# Reading a Minibinder's Interface with an ABM Domain

Let's begin with the surface the binder covered. Our target was an ABM domain-containing protein from unclassified Chloroflexota, possibly one domain of a longer chain. The site ran along a helical stretch and onto the neighbouring strands and loops, mixing hydrophobic patches with charged side chains.

Here is the target: MIVVAAKLKAVEGKGDELEKEFRKLAPKVLKDPGAIIYVVHRKVDAPNEFLVYEKYESGEALKFHGSTEHFREFSKAIATLLDGRPEVGIYNELT

And here is the starting minibinder, 94 residues long: QLFDDDFDEIFDALIELGEEADDDAYDALEELLKSKGIDSKFIRKFLKAVKRELEAVKKAKKKDGDDEKAAIRFYLFMQYARYDINKYLDKQQQ

Folding the sequences together gives this model.
């Protein structure tokens, strides 16, 4: 099991637009082979900050997810919305 | 000057580099980026990062025999490359 924790920061005033893009993306990711969890969180009292918690059966499932057309389209759509590079951590699930 | 089709072509070229990337593949990517009118300073920095990340993928797969690590590193490579390209092209449209 591979876990991804990704932190994204929207440009000031673009938090709602970023949420809208995530709401379109998440159902599609959950149909990717080997995608188990894809949950997007908006930080309490910091409306431009997001945490994405993801779980995949394997590194190959994660690689597949990153190569999908819907993730490519999402990445293009959010380019104007992001304040800096996403902070991505990859973890092995211990429990 | 740069369109969604240009983004997709560059992205597809990055996927095709994968674990088999060599000097000819990097030269082909460089020529593609030049053909799109992308700034030479950006191209130099971008290709340096691409080469570094893909060598890590190749090492994980071929030398270490760790397909899981190779797949994870390829994912990270694509995320960073995608961000850099998308950010560059976004600035060109502003």
């Amino acid at each position: 099991m591979i876990v991804v924790a990704a932190k994204l920061k929207a440009v000031e005033g673009k938090g709602d637009e970023l949420e809208k893009e995530f709401r379109k993306l998440a159902p599609k990711v959950l149909k990717d082979p080997g995608a188990i969890i894809y949950v997007v969180h908006r930080k309490v009292d910091a409306p431009n900050e997001f945490l994405v918690y993801e779980k995949y059966e394997s590194g190959e499932a994660l690689k597949f997810h990153g190569s999908t057309e819907h993730f490519r389209e999402f990445s293009k759509a959010i380019a104007t919305l992001l304040d800096g590079r996403p902070e991505v951590g990859i973890y092995n699930e211990l429990t | 000057q740069l369109f969604d089709d240009d983004f997709d072509e560059i992205f597809d070229a990055l996927i095709e580099l994968g674990e088999e990337a060599d000097d000819d593949a990097y030269d082909a990517l460089e020529e593609l980026l030049k053909s799109k009118g992308i700034d030479s300073k950006f191209i130099r920095k971008f290709l340096k990062a691409v080469k570094r990340e893909l060598e890590a993928v190749k090492k994980a797969k071929k030398k270490d025999g760790d397909d899981e690590k190779a797949a994870i590193r390829f994912y990270l490579f694509m995320q960073y490359a995608r961000y850099d390209i998308n950010k560059y092209l976004d600035k060109q449209q502003q």

The binder's helix 4 lay across the site, from the target's Ile2 and Gly59, past Leu62 and Phe71, to the loop around Arg85. Its helix 1 faced the target's Arg72 and Lys76. Every structure and binding outcome you'll meet was computed, and none was measured. A script chose the substitutions, and each mutant was built on and compared with the best design so far, which I'll call the baseline.

## 1. p.Glu68Ser and p.Tyr83Ile

Adding p.Glu68Ser and p.Tyr83Ile to the binder was predicted to make binding far weaker. In the baseline, Glu68 rested against the target's Ile2 and Ser58 and hydrogen-bonded to the Gly59 backbone. Farther along helix 4, Tyr83 lay against the target's loop from Leu82 to Pro86, with hydrogen bonds to its backbone. The mutant could not be placed reliably on the target, and we can't divide the blame.

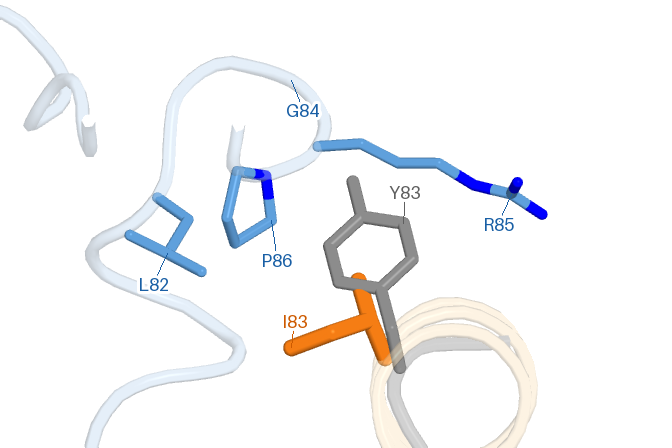
The p.Tyr83Ile substitution beside Leu82, Gly84, Arg85 and Pro86, with the old side chain gray, the new one orange and target residues blue. Dashes in these pictures mark polar contacts in a single prediction; the discussion ignores those that don't recur across predictions.

## 2. p.Phe11Leu and p.Asn86Asp

In the p.Phe11Leu, p.Asn86Asp mutant, the modelled bond with the target was weaker than in the baseline. Leucine still touched the target's Arg72, as phenylalanine had. Asp86 kept a hydrogen bond to the target's Ser75 but shifted from Lys76 to Ala79. A smaller side chain at 11 or a new charge at 86 might have been the cost.

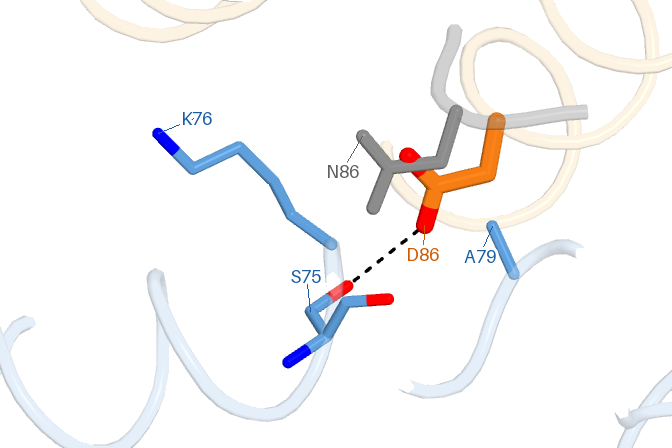
The p.Asn86Asp substitution with the target's Ser75, Lys76 and Ala79.

## 3. p.Glu68Leu

Predicted affinity after p.Glu68Leu stood far below the baseline's. Leucine still met the target's Ile2 but lost Ser58 and the hydrogen bond to Gly59. Nearby, the binder's Ala71 came away from the target's Glu60 and Lys63, and a new salt bridge from its Glu19 to Lys63 did not compensate. Backbone amides at the start of a helix often welcome a carboxylate, so Glu68 may have anchored this end in a way leucine could not.

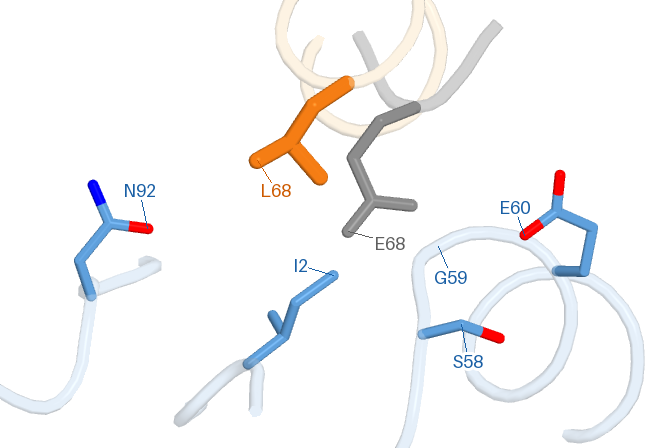
The p.Glu68Leu substitution near the target's Ile2, Ser58, Gly59 and Glu60.

## 4. p.Glu68Tyr and p.Tyr75Glu

With p.Glu68Tyr and p.Tyr75Glu, binding was expected to be much weaker. No dependable arrangement of the complex emerged. The binder's Tyr75 had covered the target's Leu62, Gly66 and Ile90, an unpromising place for a charge, though losing Glu68 could have been enough by itself.

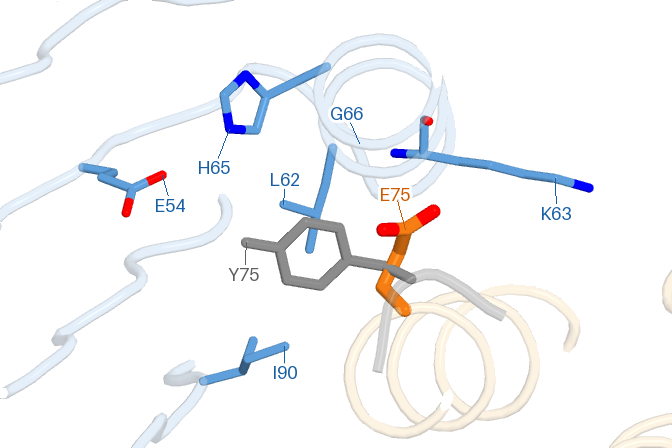
The p.Tyr75Glu substitution among the target's Leu62, His65, Gly66 and Ile90.

## 5. p.Phe11Tyr, p.Ile15Glu, p.Tyr83Leu and p.Asn86Gln

In the mutant combining p.Phe11Tyr, p.Ile15Glu, p.Tyr83Leu and p.Asn86Gln, the computed bond was about as strong as the baseline's. Tyr11 stayed on the target's Arg72 and added a hydrogen bond to the Gly66 backbone, while position 15 remained peripheral. Gln86 gave up the hydrogen bond to the target's Ser75 and touched Lys76 and Ala79. Leu83 held only Pro86 of the target's loop, so Tyr83's hydrogen bonds seemed dispensable, at least in this company.

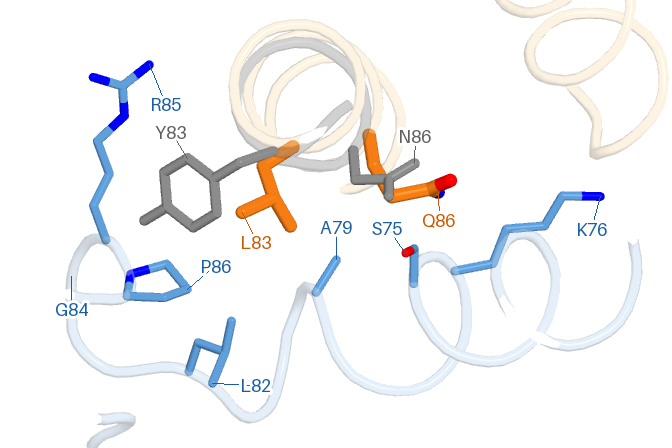
The p.Tyr83Leu and p.Asn86Gln substitutions with the target's Ser75, Lys76, Ala79 and Pro86.

## 6. p.Glu68Asp, p.Phe74Gln, p.Tyr75Gln and p.Asp90Trp

After p.Glu68Asp, p.Phe74Gln, p.Tyr75Gln and p.Asp90Trp, modelled affinity fell far below the baseline's. Asp68 kept the hydrogen bond to the target's Gly59 but lost Ser58, and Gln75 retained only the target's Leu62. Gln74 and Trp90 kept their predecessors' partners, the target's Lys63 and Thr80. Notice that the Gly59 bond alone did not rescue the design. The shorter acid or the missing aromatic rings may have mattered.

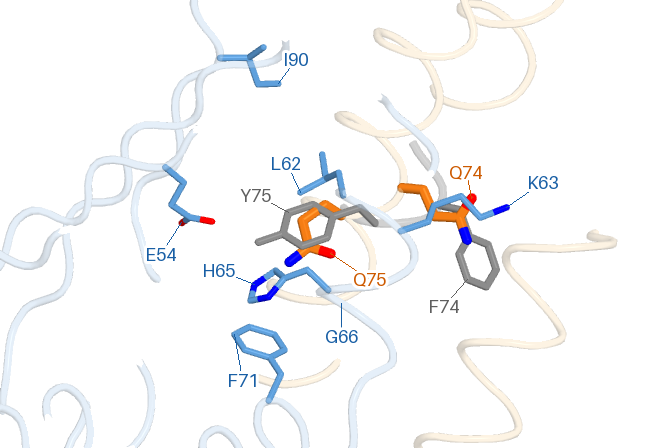
The p.Tyr75Gln and p.Phe74Gln substitutions near the target's Leu62, Lys63, Gly66 and Ile90.

## 7. p.Asp12Ala

Adding p.Asp12Ala was predicted to leave binding about the same. Alanine could not keep the salt bridge to the target's Arg72, and the binder's Asp8 lost its bridge to that arginine too. Water competes well for exposed charges, which may be why these pairs counted for so little.

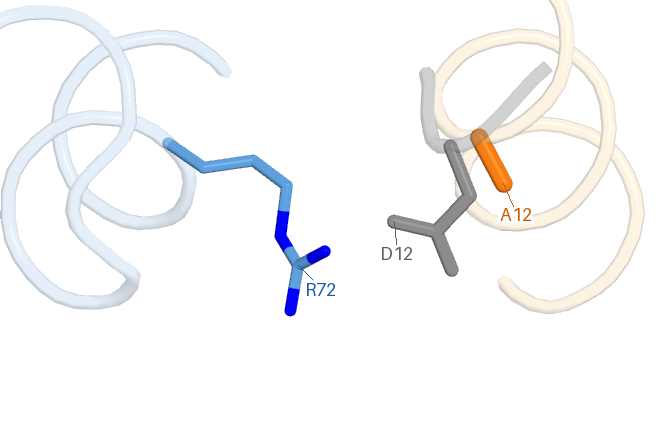
The p.Asp12Ala substitution opposite the target's Arg72.

## 8. p.Ile15Leu and p.Glu53Tyr

In the p.Ile15Leu, p.Glu53Tyr mutant, the predicted bond was stronger than before, and this became the baseline. Leu15 only grazed the target's Arg72, as isoleucine had. Tyr53, on helix 3, brushed the target's Arg85, where glutamate had made no lasting contact. The salt bridge from the binder's Glu19 to the target's Lys63 appeared, but it had also appeared in mutants 3 and 6. The contacts left this gain largely unexplained.

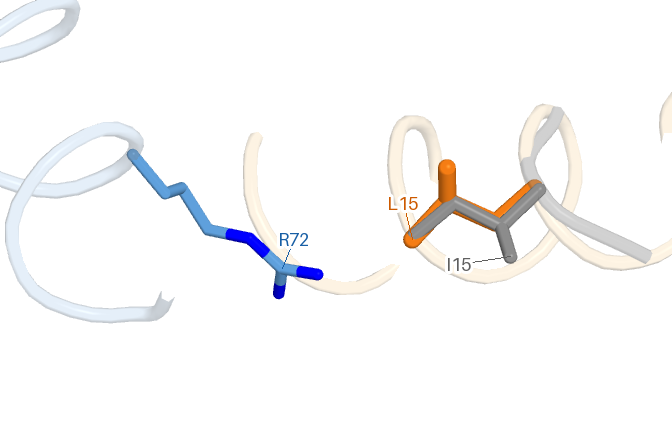
The p.Ile15Leu substitution near the target's Arg72.

## 9. p.Ala71Asp, p.Gln79Val, p.Arg82Gln and p.Asn86Ala

Computed affinity after p.Ala71Asp, p.Gln79Val, p.Arg82Gln and p.Asn86Ala stood above the baseline's, and all four were carried forward. Asp71 kept alanine's contacts with the target's Gly59, Glu60 and Lys63 and added a salt bridge to that lysine. Val79 replaced a polar group with a hydrophobic one against the target's Phe71. Gln82 stayed on the target's Ser75 but gave up Phe71 and the Gly66 backbone, while Ala86 made only glancing contact. Charge pairing and better hydrophobic matching were both plausible contributors, but neither was tested alone.

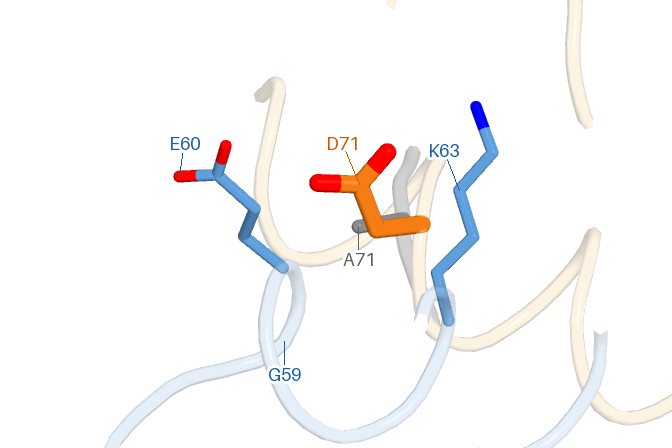
The p.Ala71Asp substitution with the target's Gly59, Glu60 and Lys63.

## 10. p.Glu68Phe, p.Met78Ser, p.Tyr83Ala and p.Ala86Ile

Introducing p.Glu68Phe, p.Met78Ser, p.Tyr83Ala and p.Ala86Ile was expected to weaken binding greatly. Phe68 touched the target's Ile2 but lost Gly59, and the binder's Asp71 lost its salt bridge. Ser78 surrendered most of methionine's contact with the target's Lys63, Gly66 and Ser67, and Ala83 left the target's loop altogether. Ile86 settled against the target's Ser75, Lys76 and Ala79, apparently too little to repay those losses.

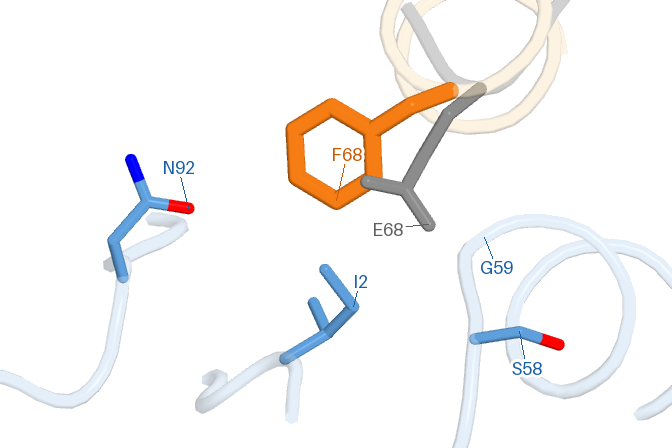
The p.Glu68Phe substitution near the target's Ile2, Ser58 and Gly59.

## 11. p.Glu31Asn and p.Lys87Arg

In the p.Glu31Asn, p.Lys87Arg mutant, the modelled bond roughly matched the baseline's. Position 31, on helix 2, stayed clear of the target. Arg87 lost lysine's hydrogen bonds to the backbone of the target's Ala79 and Leu82, suggesting that those bonds were not essential.

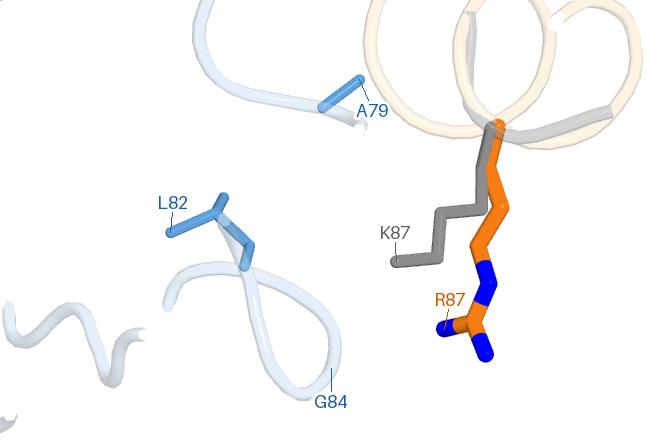
The p.Lys87Arg substitution beside the target's Ala79, Leu82 and Gly84.

## 12. p.Ser40Pro and p.Tyr80Glu

Predicted affinity after p.Ser40Pro and p.Tyr80Glu stood about level with the baseline's. Position 40, on helix 3, was away from the interface. Tyr80 had leaned on the target's Arg85 and hydrogen-bonded to the Pro86 backbone. Glutamate exchanged that for a salt bridge to Arg85, apparently an even trade.

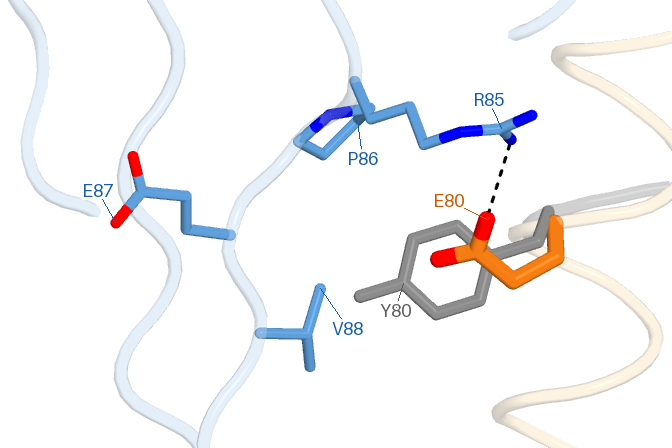
The p.Tyr80Glu substitution with the target's Arg85 and Pro86.

## 13. p.Phe3Thr and p.Tyr80Arg

Adding p.Phe3Thr and p.Tyr80Arg was predicted to make little difference to binding. Thr3 lost phenylalanine's contact with the target's Lys76. Arg80 lay against the target's Arg85 despite their like charges. Both charges had now been tolerated at 80, perhaps because the position was fairly exposed.

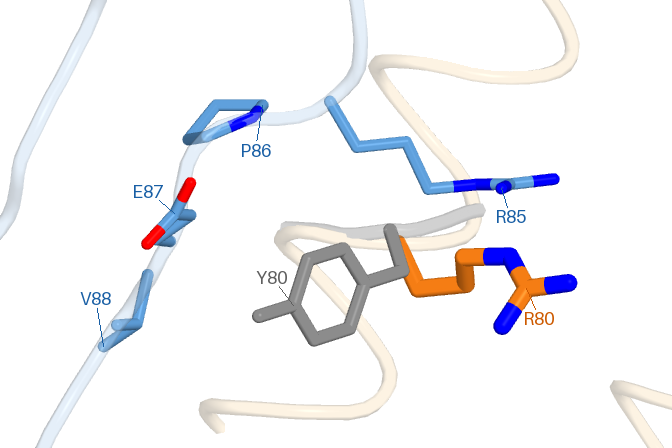
The p.Tyr80Arg substitution next to the target's Arg85 and Pro86.

## 14. p.Leu2Ile, p.Phe3Tyr, p.Phe7Ile and p.Leu15Lys

In the mutant with p.Leu2Ile, p.Phe3Tyr, p.Phe7Ile and p.Leu15Lys, the computed bond was about as strong as the baseline's. Neither Ile2 nor Tyr3 held on to the target, and Lys15 merely brushed the target's Ser67. Ile7 kept the target's Lys76 but lost Arg72. Meanwhile, the binder's Asp8 gained a backbone hydrogen bond with Arg72 and its Phe11 reached Lys76, which may have offset the losses.

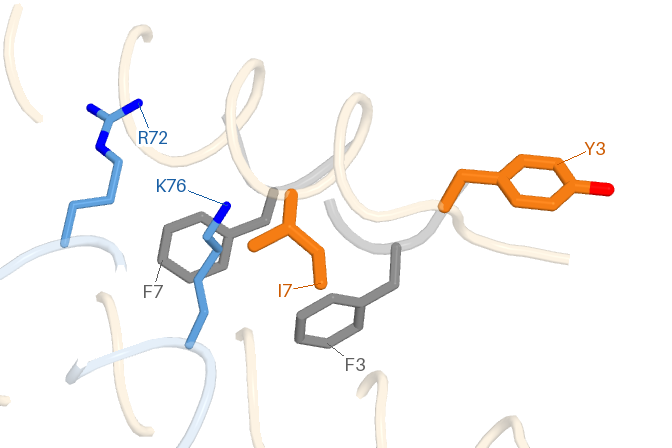
The p.Phe7Ile and p.Phe3Tyr substitutions facing the target's Arg72 and Lys76.

## 15. p.Phe3Trp

Modelled affinity after p.Phe3Trp rose above the baseline's, and the substitution was kept. Tryptophan lay against the target's Lys76, as phenylalanine had, and the binder's Asp4 now touched that lysine too. An indole offers a broad face to a lysine's carbon chain and positive tip. Since threonine and tyrosine had lost this contact at no evident cost, I'd infer that phenylalanine contributed little and the larger ring made the contact worthwhile.

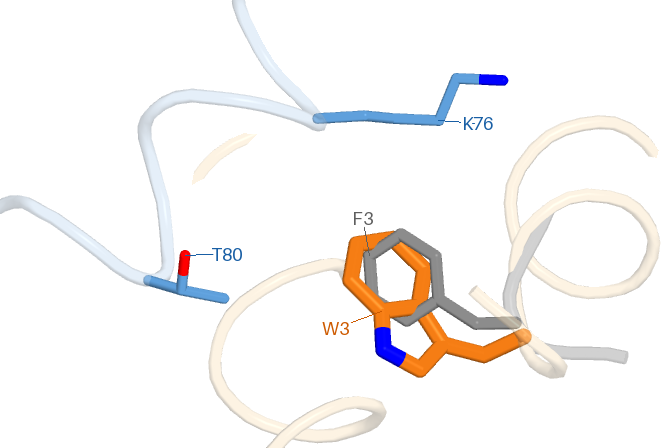
The p.Phe3Trp substitution with the target's Lys76 and Thr80.

## 16. p.Leu15Phe, p.Tyr53Val, p.Tyr80Arg and p.Lys87Phe

Together, p.Leu15Phe, p.Tyr53Val, p.Tyr80Arg and p.Lys87Phe were expected to make binding weaker. Phe15 reached the target's Ser67, Val53 lost the light touch on Arg85, and Phe87 could not make lysine's hydrogen bonds. Arg80 again sat beside the target's Arg85, but it had been tolerated before. Both substitutions from mutant 8 were replaced here, which might have mattered, though the contacts singled out no cause.

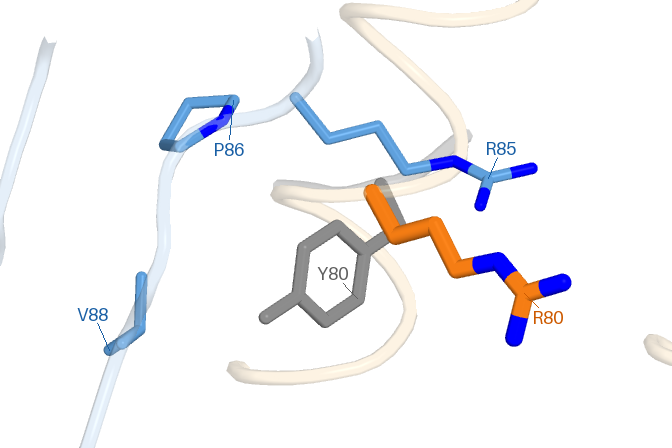
The p.Tyr80Arg substitution near the target's Arg85, Pro86 and Val88.

## 17. p.Phe7Val

In the p.Phe7Val mutant, the predicted bond was weaker than in the baseline. Valine kept the target's Lys76 but lost Arg72, and the binder's Met78 and Gln82 also shed contacts. Isoleucine had lost Arg72 without an overall penalty, so that contact was probably not the whole story. Valine's smaller size, or the different surrounding substitutions, may have made the difference.

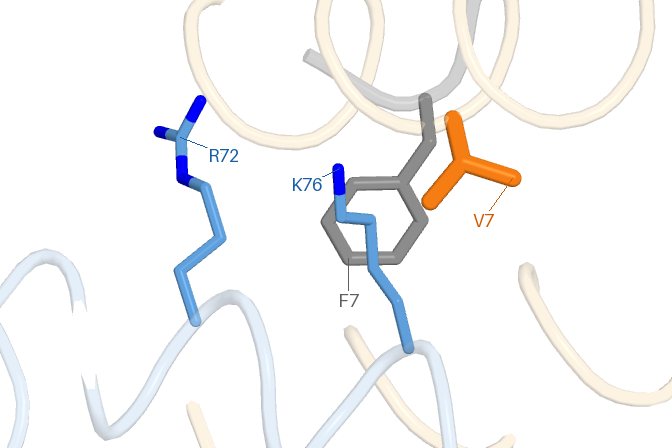
The p.Phe7Val substitution opposite the target's Arg72 and Lys76.

## 18. p.Leu2Ile and p.Phe7Val

Computed affinity after p.Leu2Ile and p.Phe7Val stood below the baseline's. The binder's position 2 remained off the target, and Val7 again missed the target's Arg72. This time the binder's Trp3 and Asp4 also came away from Lys76. Valine alone had already shown such a drop, making it the likelier cause.

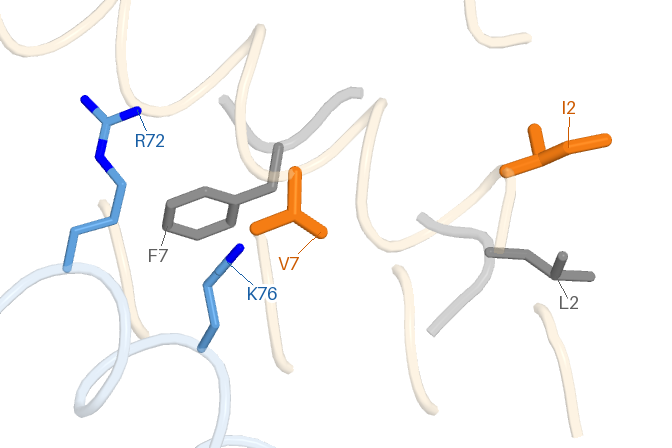
The p.Phe7Val and p.Leu2Ile substitutions, shown with the target's Arg72 and Lys76.

## What this target wanted from a binder

So the best design was mutant 15, carrying p.Phe3Trp, p.Ile15Leu, p.Glu53Tyr, p.Ala71Asp, p.Gln79Val, p.Arg82Gln and p.Asn86Ala. It was predicted to bind far better than the starting design, with a confidently modelled interface.

Here is its sequence: QLWDDDFDEIFDALLELGEEADDDAYDALEELLKSKGIDSKFIRKFLKAVKRYLEAVKKAKKKDGDDEKADIRFYLFMVYAQYDIAKYLDKQQQ

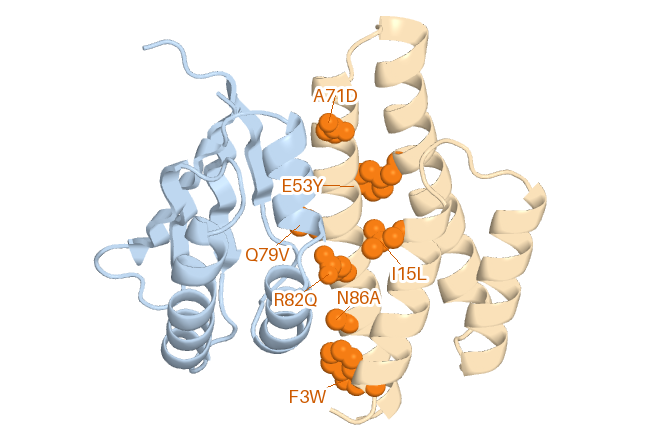
The final complex, with the target pale blue, the binder pale orange and side chains that differ from the start as orange spheres.

What should you take away? Above all, the predictions favored glutamate at binder position 68, against the target's Ile2 and the Gly59 backbone. Every mutant that replaced it fared far worse, although only leucine was tested alone. Along the rest of helix 4, they favored Asp71 beside the target's Lys63 and Val79 on its Phe71, which arrived as a package with Gln82 and Ala86. The best design also kept Ile72, Tyr75 and Leu76 over the target's hydrophobic patch of Leu62, Val88 and Ile90, and Tyr83 on its loop, though none was tested in isolation.

On helix 1, the predictions favored large aromatic side chains against the target's Lys76 and Arg72, with tryptophan at 3 and phenylalanine at 7. The binder's Asp12 was dispensable, and its position 80 accepted either charge. The things to avoid were replacing Glu68, shrinking position 7 to valine and, less certainly, trading Tyr75 for glutamate or glutamine.